# Tuning a minibinder against a Bacillaceae integrase

The target is a site-specific integrase from Bacillaceae, or possibly one domain of it. Enzymes of this class recombine DNA at defined sequences.

Target sequence: MISSKKYWQSTHETIPAQTKMILNEYLLSLKMENKAVATIIKYRWILEKFLSECTTPLEKLTSNDVRRWLDEFSARRKPKTVDLVLATLSSFFYFCLDEEYMETTVMKKRWKPKIPQALPKYLDEFEYVRVKRTAE

Starting binder, 68 residues: DDDEEKKIKKIIYILFIRLMMILSDMLDSGSLSDEEYDIYEDLFEEIMDIADEEFDEDEIEDEDEDEQ

Modelled complex:
Amino acid sequence: MISSKKYWQSTHETIPAQTKMILNEYLLSLKMENKAVATIIKYRWILEKFLSECTTPLEKLTSNDVRRWLDEFSARRKPKTVDLVLATLSSFFYFCLDEEYMETTVMKKRWKPKIPQALPKYLDEFEYVRVKRTAE
Amino acid sequence: DDDEEKKIKKIIYILFIRLMMILSDMLDSGSLSDEEYDIYEDLFEEIMDIADEEFDEDEIEDEDEDEQ
């Protein structure tokens, strides 16, 4: 009939088959939790970019690998998109930990600061340094 | 006036979601050249940004749930 492809299913060509299977388990879990259609589509898009661009296997993935990709992806994007990416990666990596596809967390709590908006465009070098030192 | 505006916004929101689905499927297809991929991805991001800025998902979804 129409394509059998579902919005909670990735068929991205360059993602390795084993990793794509894990991604599709995660996306199905979102569908089963009744997440909004728009949320699933946005999460799928972000995860497809991450998993196709950061090719380190999940069992070898480090926080440095994630931070490097995150910094590059976020460079010219809106704060709301950066927040979306952080939420998406955190949710996906938690799923991977819970399902034992990963042994350790690769997300850092400090990547989600208490500044809720305008962080990338509002921070200058002075304010960024001050926020970090206050947290110490 | 308010009721008619809400109906129009809902229709437009559904069209945006369908466009995001279509573009997402095209990005996954493996049939796009590098140039086409960049164009369709830029369009997907723009549609996503507009949808996030112009619509409140909670507001729209709640009104749909009232239907029998």

The site is a helical surface bearing Ile41, Trp45 and the positively charged Lys42, Arg44 and Lys49, flanked by target loops around His12 and Arg77. The binder meets it with two helices.

All structures and binding changes here come from computer prediction, and none has been measured. Each variant is built from and compared with the best design so far, called the parent sequence. Swapped residues belong to the binder, and the partners they touch belong to the target.

## Tyrosine 37 to phenylalanine, glutamate 41 to phenylalanine, glutamate 61 to asparagine

Glu41 hydrogen-bonds to the target's Trp45 and forms a salt bridge with Lys49, while Tyr37 grazes His12 and Glu61 grazes Ala36. These swaps greatly loosen the binder's predicted grip, leaving no reliable pose. Phenylalanine cannot make Glu41's polar bonds, though any of the swaps could be responsible.

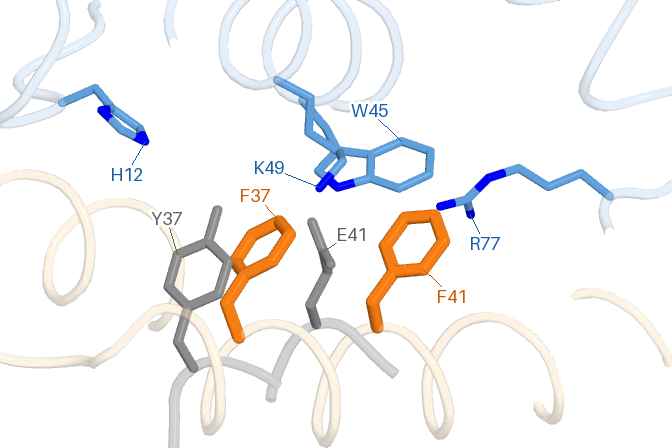
Glutamate 41 and tyrosine 37 to phenylalanine, overlaid on the parent's pose near His12, Trp45 and Lys49, with old side chains gray, new ones orange and target residues blue. Here and below, any dashes link polar atoms that lie close in one sampled model; the description keeps to bonds found in a majority of the models.

## Glutamate 41 to asparagine

Here only Glu41, the partner of the target's Trp45 and Lys49, changes. Against the parent sequence, the swap likely loses heavily on binding. No dependable pose emerges, perhaps because this parent relies on the salt bridge.

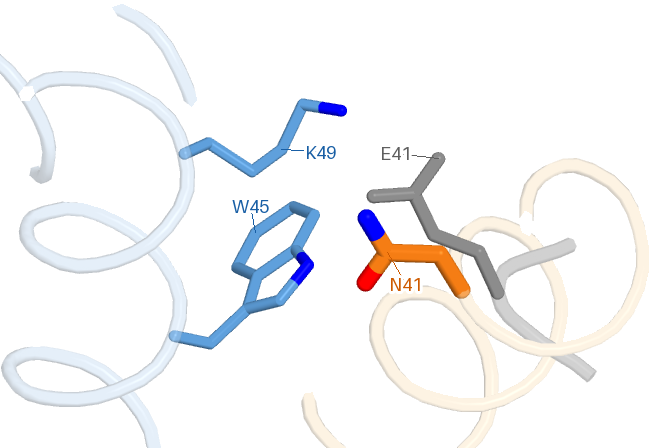
Glutamate 41 to asparagine, overlaid on the parent's pose beside Trp45 and Lys49.

## Glutamate 67 to phenylalanine

Glu67, in the binder's acidic tail, has no lasting target contact. The variant is predicted to be a stronger binder and becomes the parent sequence. Phe67 rests against the target's Val37, and binder Asp64 gains a salt bridge with Lys31. A hydrophobic contact plausibly anchors the tail.

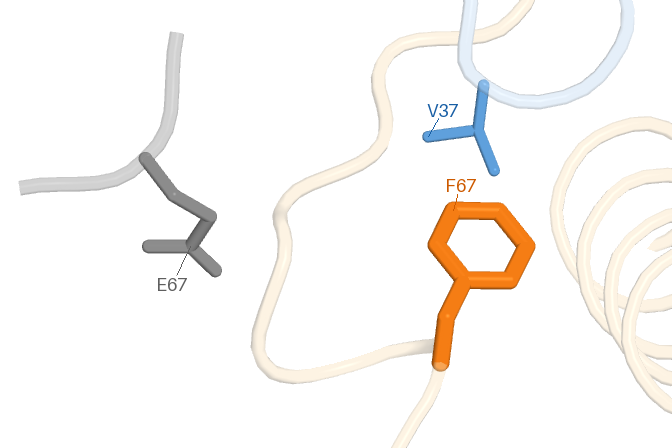
Glutamate 67 to phenylalanine beside Val37, with the old binder overlaid on the new pose.

## Glutamate 57 to aspartate

Glu57, in a binder loop, brushes the target's Ala36, Ala38, Thr39 and Lys42. Shortening it keeps the predicted grip about as it was, so the parent stays. Asp57 pairs with Lys42, but salt bridges to Arg77 and Lys78 disappear elsewhere, possibly cancelling the gain.

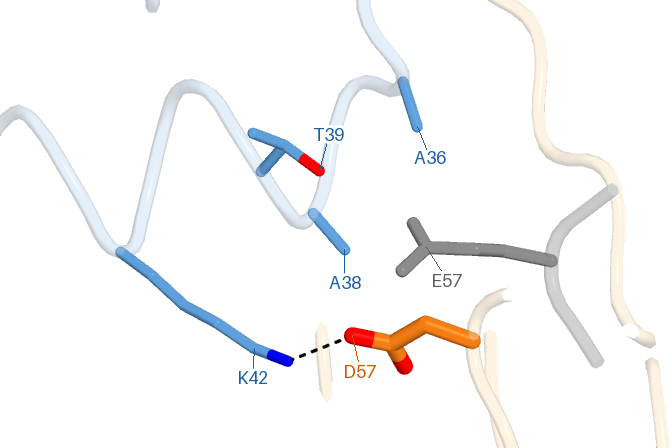
Glutamate 57 to aspartate near Ala36, Ala38, Thr39 and Lys42.

## Isoleucine 22 to threonine, tyrosine 37 to arginine, glutamate 41 to asparagine

Ile22 has no steady partner, Tyr37 skims the target's Lys49, and Glu41 engages Trp45, Lys49 and Arg77. This combination likely wins on binding, and all three swaps carry forward.

Asn41 keeps the hydrogen bond to Trp45, Arg37 just reaches His12, and Thr22 stays out of contact. Binder Asp28 gains hydrogen bonds to Thr11, which may help, though no single swap can take credit. Asn41 fared badly alone in the starting design, so its effect apparently depends on the surrounding sequence.

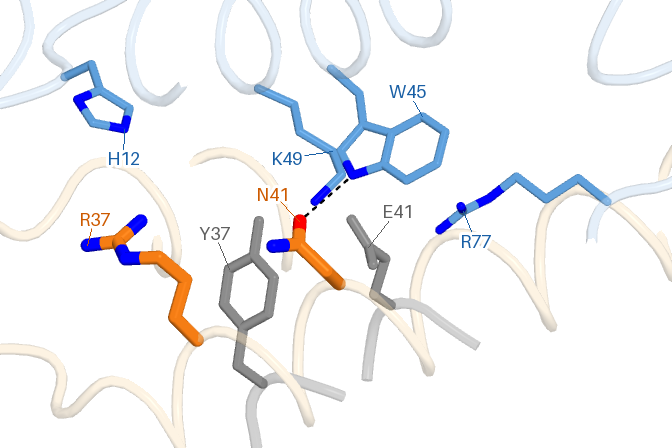
Glutamate 41 to asparagine and tyrosine 37 to arginine near His12, Trp45, Lys49 and Arg77.

## Leucine 27 to phenylalanine, aspartate 28 to tyrosine, methionine 48 to tyrosine

Leu27 lightly touches the target's His12 and Trp45. Asp28 hydrogen-bonds along Thr11 to Glu13 and pairs with Arg44, while Met48 nestles against Lys42, Trp45 and Leu84. The variant is a far weaker binder in the prediction, without a trustworthy pose. The added rings may crowd the interface.

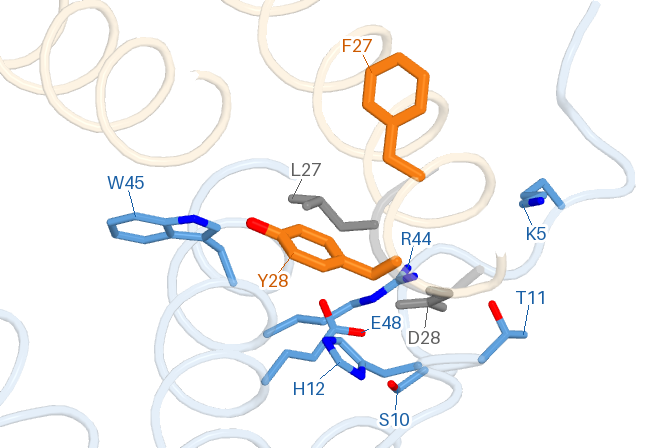
Aspartate 28 to tyrosine and leucine 27 to phenylalanine near Thr11, His12, Arg44 and Trp45.

## Aspartate 25 to glycine, aspartate 64 to glutamate, phenylalanine 67 to glutamate

Asp25 pairs with the target's Lys5 and Arg44, Asp64 bonds to Tyr7 and Lys31, and Phe67 covers Val37. The swaps loosen the modelled grip. Gly25 forms no salt bridges, Glu64 has no steady partner, and Glu67 leaves Val37. Losing both the first helix's charge pairing and the tail's anchor could explain the decline.

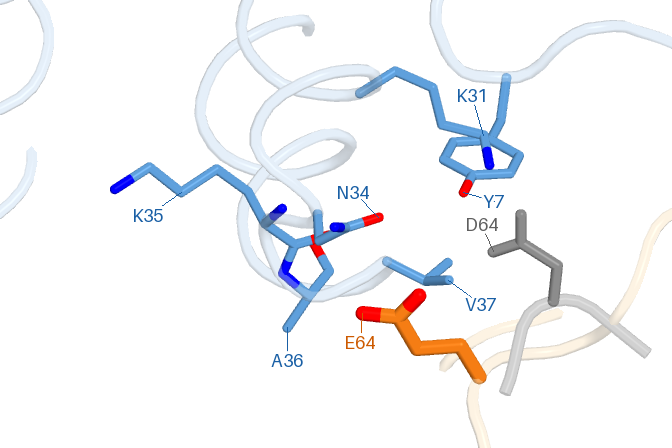
Aspartate 64 to glutamate near Tyr7, Lys31 and Val37.

## Aspartate 28 to glutamine

Asp28 holds the target's Thr11 loop and Arg44, but lies near the like-charged Glu48. Glutamine likely ties on binding and is not kept. It gives up the salt bridge, retains bonds to Thr11 and Glu13, and hydrogen-bonds to Glu48. Relief from repulsion may offset the lost attraction.

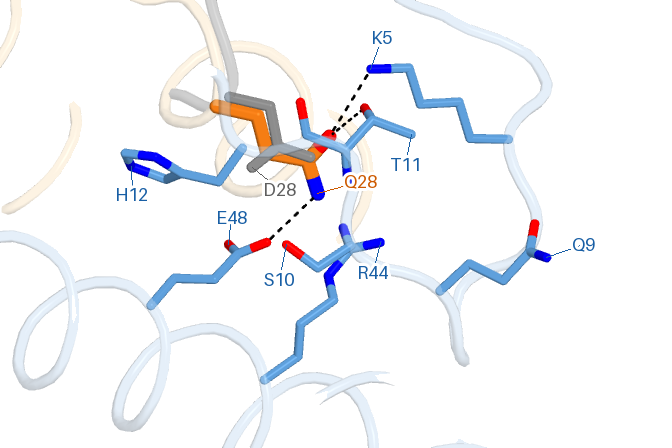
Aspartate 28 to glutamine among Thr11, His12, Arg44 and Glu48.

## Methionine 48 to glutamate

Met48, on the second helix, lies against the target's Lys42, Trp45 and Leu84. The glutamate variant is expected to bind far more weakly, and no convincing pose is found. Despite the nearby lysine, burying a charge against tryptophan and leucine is probably costly.

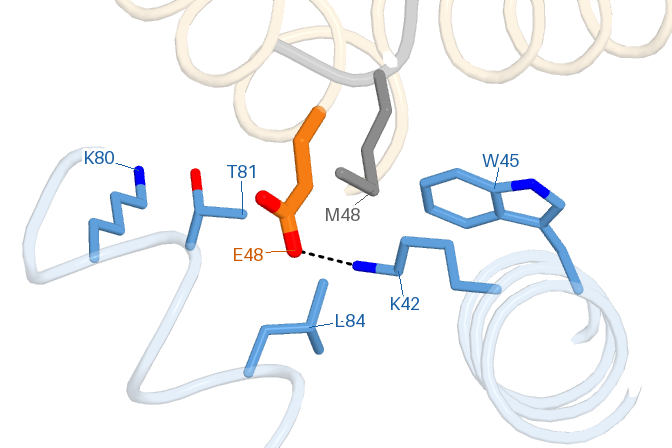
Methionine 48 to glutamate near Lys42, Trp45 and Leu84.

## Aspartate 28 to arginine

This swap reverses the charge that sits between the target's Arg44 and Glu48. The predicted grip loosens. Arg28 pairs with Glu48 and still bonds to Thr11, but now faces the like charge of Arg44. Since neutral glutamine is tolerated, added positive charge or bulk is a likelier cause than the missing acid.

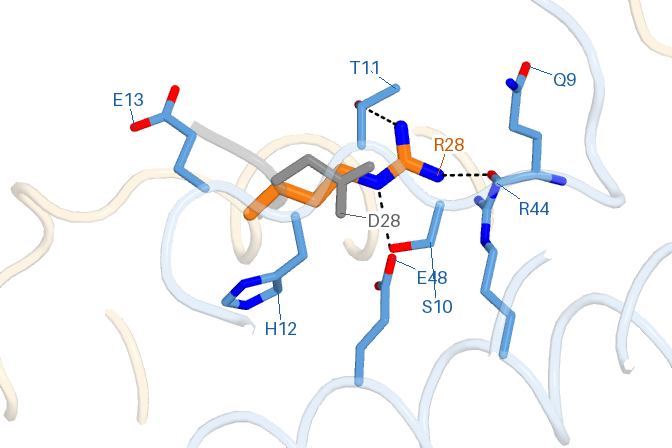
Aspartate 28 to arginine near Thr11, His12, Arg44 and Glu48.

## Phenylalanine 44 to aspartate

Phe44 presses against the target's Ile41 and Trp45. Aspartate likely loses by a wide margin on binding and yields no credible pose. A short, charged side chain presumably cannot cover this hydrophobic patch.

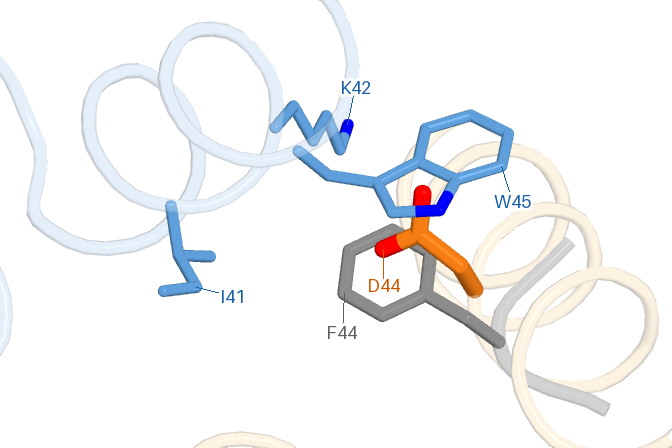
Phenylalanine 44 to aspartate, overlaid on the parent's pose near Ile41, Lys42 and Trp45.

## Asparagine 41 to histidine, phenylalanine 44 to methionine, phenylalanine 67 to leucine

Asn41 bonds to the target's Trp45, Phe44 spans Ile41 and Trp45, and Phe67 touches Val37. The variant is computed to be a weaker binder. His41 retains the hydrogen bond and Leu67 still meets Val37, but Met44 misses Ile41, and binder Met48 loses Leu84. Thinner central packing may be the cause.

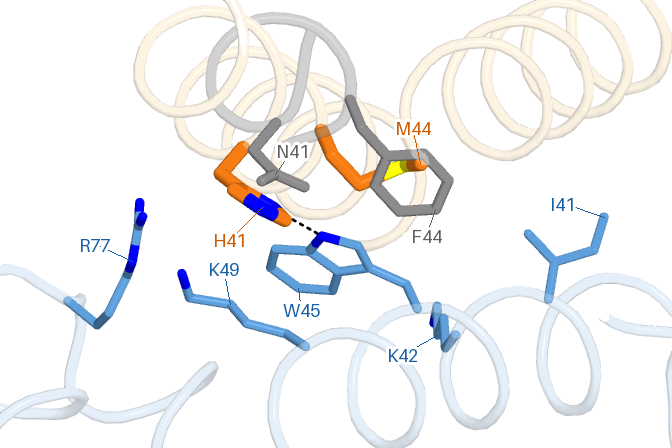
Asparagine 41 to histidine and phenylalanine 44 to methionine near Ile41, Trp45 and Lys49.

## Serine 24 to aspartate

Ser24, on the first helix, only skirts the target's Ile41, Arg44, Trp45 and Glu48. The swap sharply loosens the predicted grip. Asp24 forms salt bridges with Lys5 and Arg44 but sits near Glu48, and the pose shifts. Binder Asp25 loses Arg44 and Asp28 loses its bonds to Thr11, so the new pairings seem to displace more useful ones.

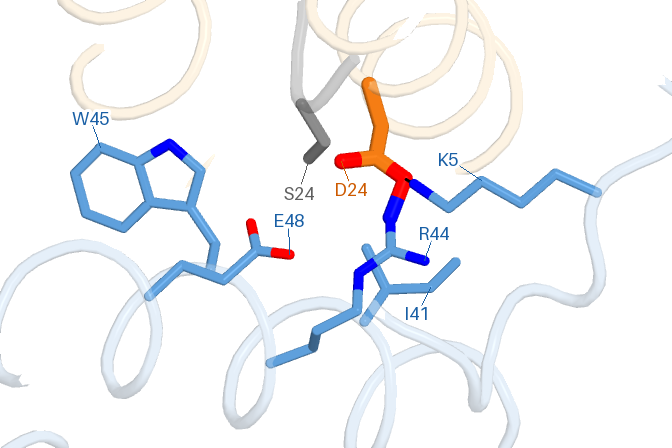
Serine 24 to aspartate near Lys5, Arg44 and Glu48.

## Methionine 20 to aspartate, glutamate 45 to leucine, aspartate 64 to isoleucine

Met20 leans on the target's Lys42, Glu45 meets Trp45 and pairs with Arg77, and Asp64 holds Tyr7 and Lys31. Together the swaps likely lose badly on binding. In a shifted pose, Asp20 pairs with Arg44, Leu45 contacts Trp45, Phe73 and Arg77, and Ile64 finds Val37. These contacts apparently cannot replace the lost polar ones, including binder Asp28's bonds to Thr11.

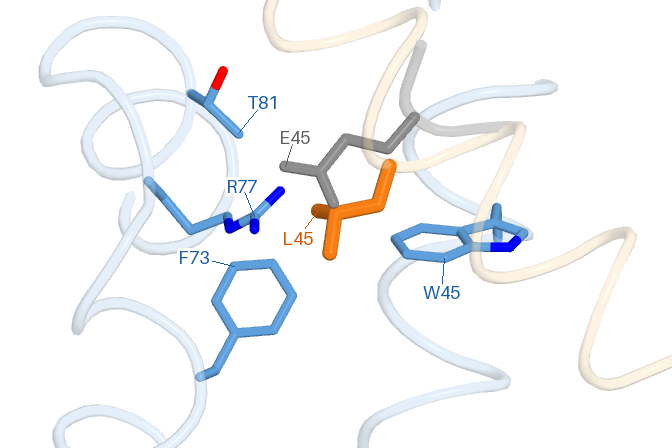
Glutamate 45 to leucine near Trp45, Phe73 and Arg77.

## Leucine 27 to phenylalanine

Leu27 sits at the fringe of the target's His12 and Trp45. The variant is predicted to be a much weaker binder. Phe27 settles against Trp45, while binder Glu45 loses that contact and Asp28 loses its bond to His12. The ring seems to disturb its neighbours, and might alone account for the earlier variant that contained it.

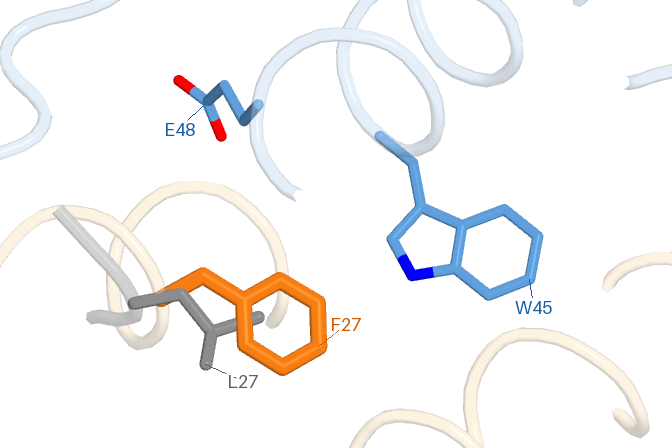
Leucine 27 to phenylalanine beside Trp45 and Glu48.

## Methionine 20 to leucine, serine 29 to glycine, asparagine 41 to methionine

Met20 contacts the target's Lys42, Ser29 brushes Glu13, and Asn41 bonds to Trp45. These swaps loosen the modelled grip considerably. Met41 lies against Trp45 and Lys49 without the hydrogen bond, Leu20 hardly reaches Ile41, and Gly29 has no steady partner. Binder Asp28 and Gly30 lose their backbone bonds to Glu13, perhaps because the added glycine makes that loop more flexible.

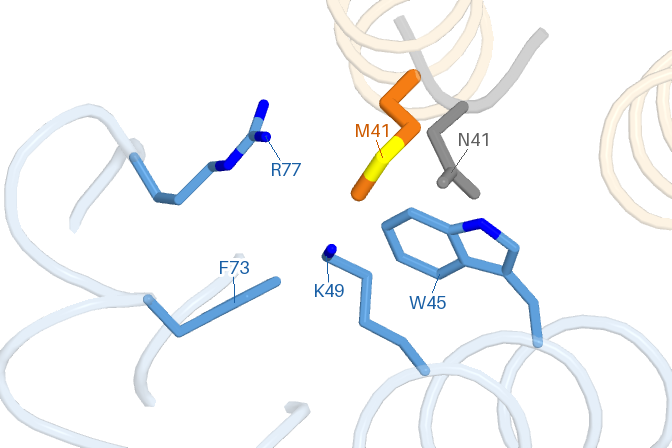
Asparagine 41 to methionine near Trp45, Lys49 and Arg77.

## Isoleucine 17 to phenylalanine, aspartate 25 to tyrosine, glycine 30 to tyrosine

Ile17 rests on the target's Ala38, Asp25 pairs with Lys5 and Arg44, and Gly30's backbone bonds to Glu13. The combination likely loses heavily on binding. Phe17 spreads across Val37, Ala38 and Ile41, but Tyr25 forms no salt bridges and Tyr30 lacks the backbone bond. Binder Asp28 also loses bonds to the Thr11 loop, so polar losses probably outweigh the extra packing.

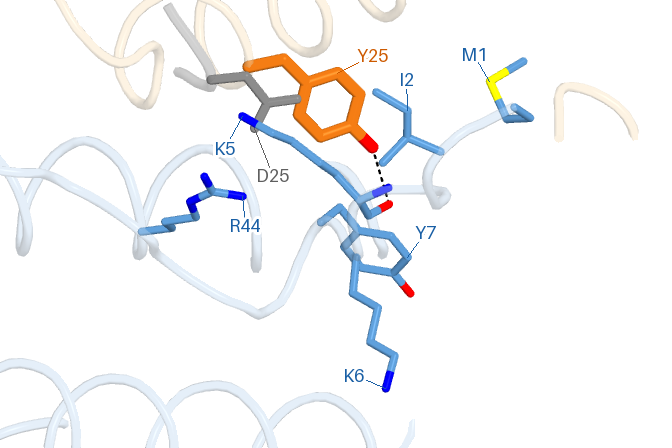
Aspartate 25 to tyrosine near Lys5, Tyr7 and Arg44.

## Aspartate 64 to glutamate

Asp64 links the tail to the target's Tyr7 and Lys31. The variant is predicted to be a roughly equivalent binder and is not adopted. Glu64 preserves both bonds, suggesting that the earlier loss involving this swap owed more to the changes at binder positions 25 and 67.

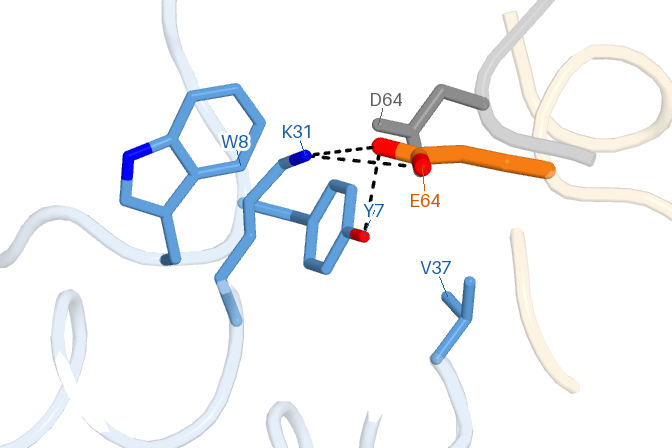
Aspartate 64 to glutamate near Tyr7, Trp8 and Lys31.

## Lysine 6 to glutamate

Lys6, early in the first helix, has no regular target partner. The swap leaves the expected grip about the same, and the parent stays. Glu6 is also out of contact, which probably explains the tie.

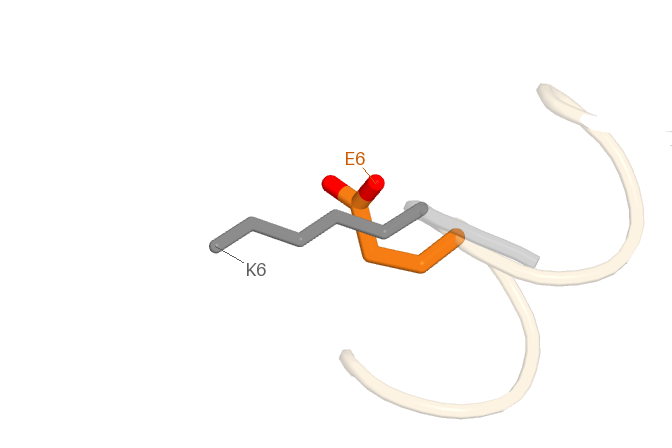
Lysine 6 to glutamate, with no target residue close enough to draw.

## What this target wants from a binder

The best design carries isoleucine 22 to threonine, tyrosine 37 to arginine, glutamate 41 to asparagine and glutamate 67 to phenylalanine. It is predicted to bind far better than the start, with a confidently modelled interface.

Final sequence: DDDEEKKIKKIIYILFIRLMMTLSDMLDSGSLSDEERDIYNDLFEEIMDIADEEFDEDEIEDEDEDFQ

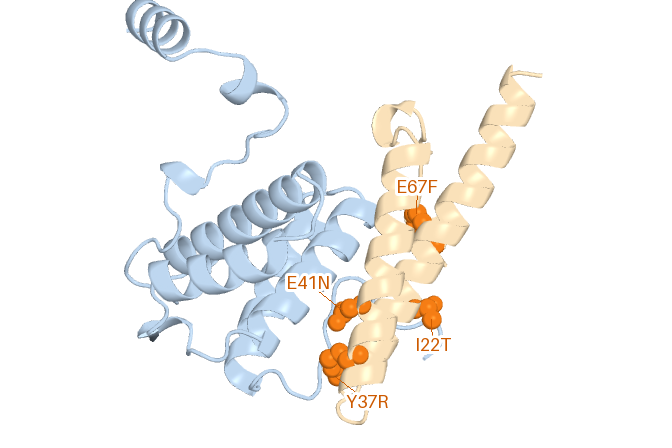
The final complex, with the target pale blue, the binder pale orange and side chains that differ from the start as orange spheres.

The predictions favor a hydrophobic centre, with binder Phe44 and Met48 covering the target's Ile41, Trp45 and Leu84, supported by binder Ile17, Met20 and Met21. In the tail, they favor phenylalanine at 67 against the target's Val37, and either acid at 64 facing Lys31.

Around that centre, the favored design places acids at 25, 45, 52 and 57 opposite target lysines and arginines, and a hydrogen-bonding side chain at 41 beside the target's Trp45. Aspartate or glutamine suits 28, which joins binder Gly30 in holding the target's loop from Thr11 to Glu13.

The predictions disfavor acids at binder positions 24, 44 and 48, arginine at 28 and phenylalanine at 27. A new contact is best judged by what it displaces, especially around that target loop.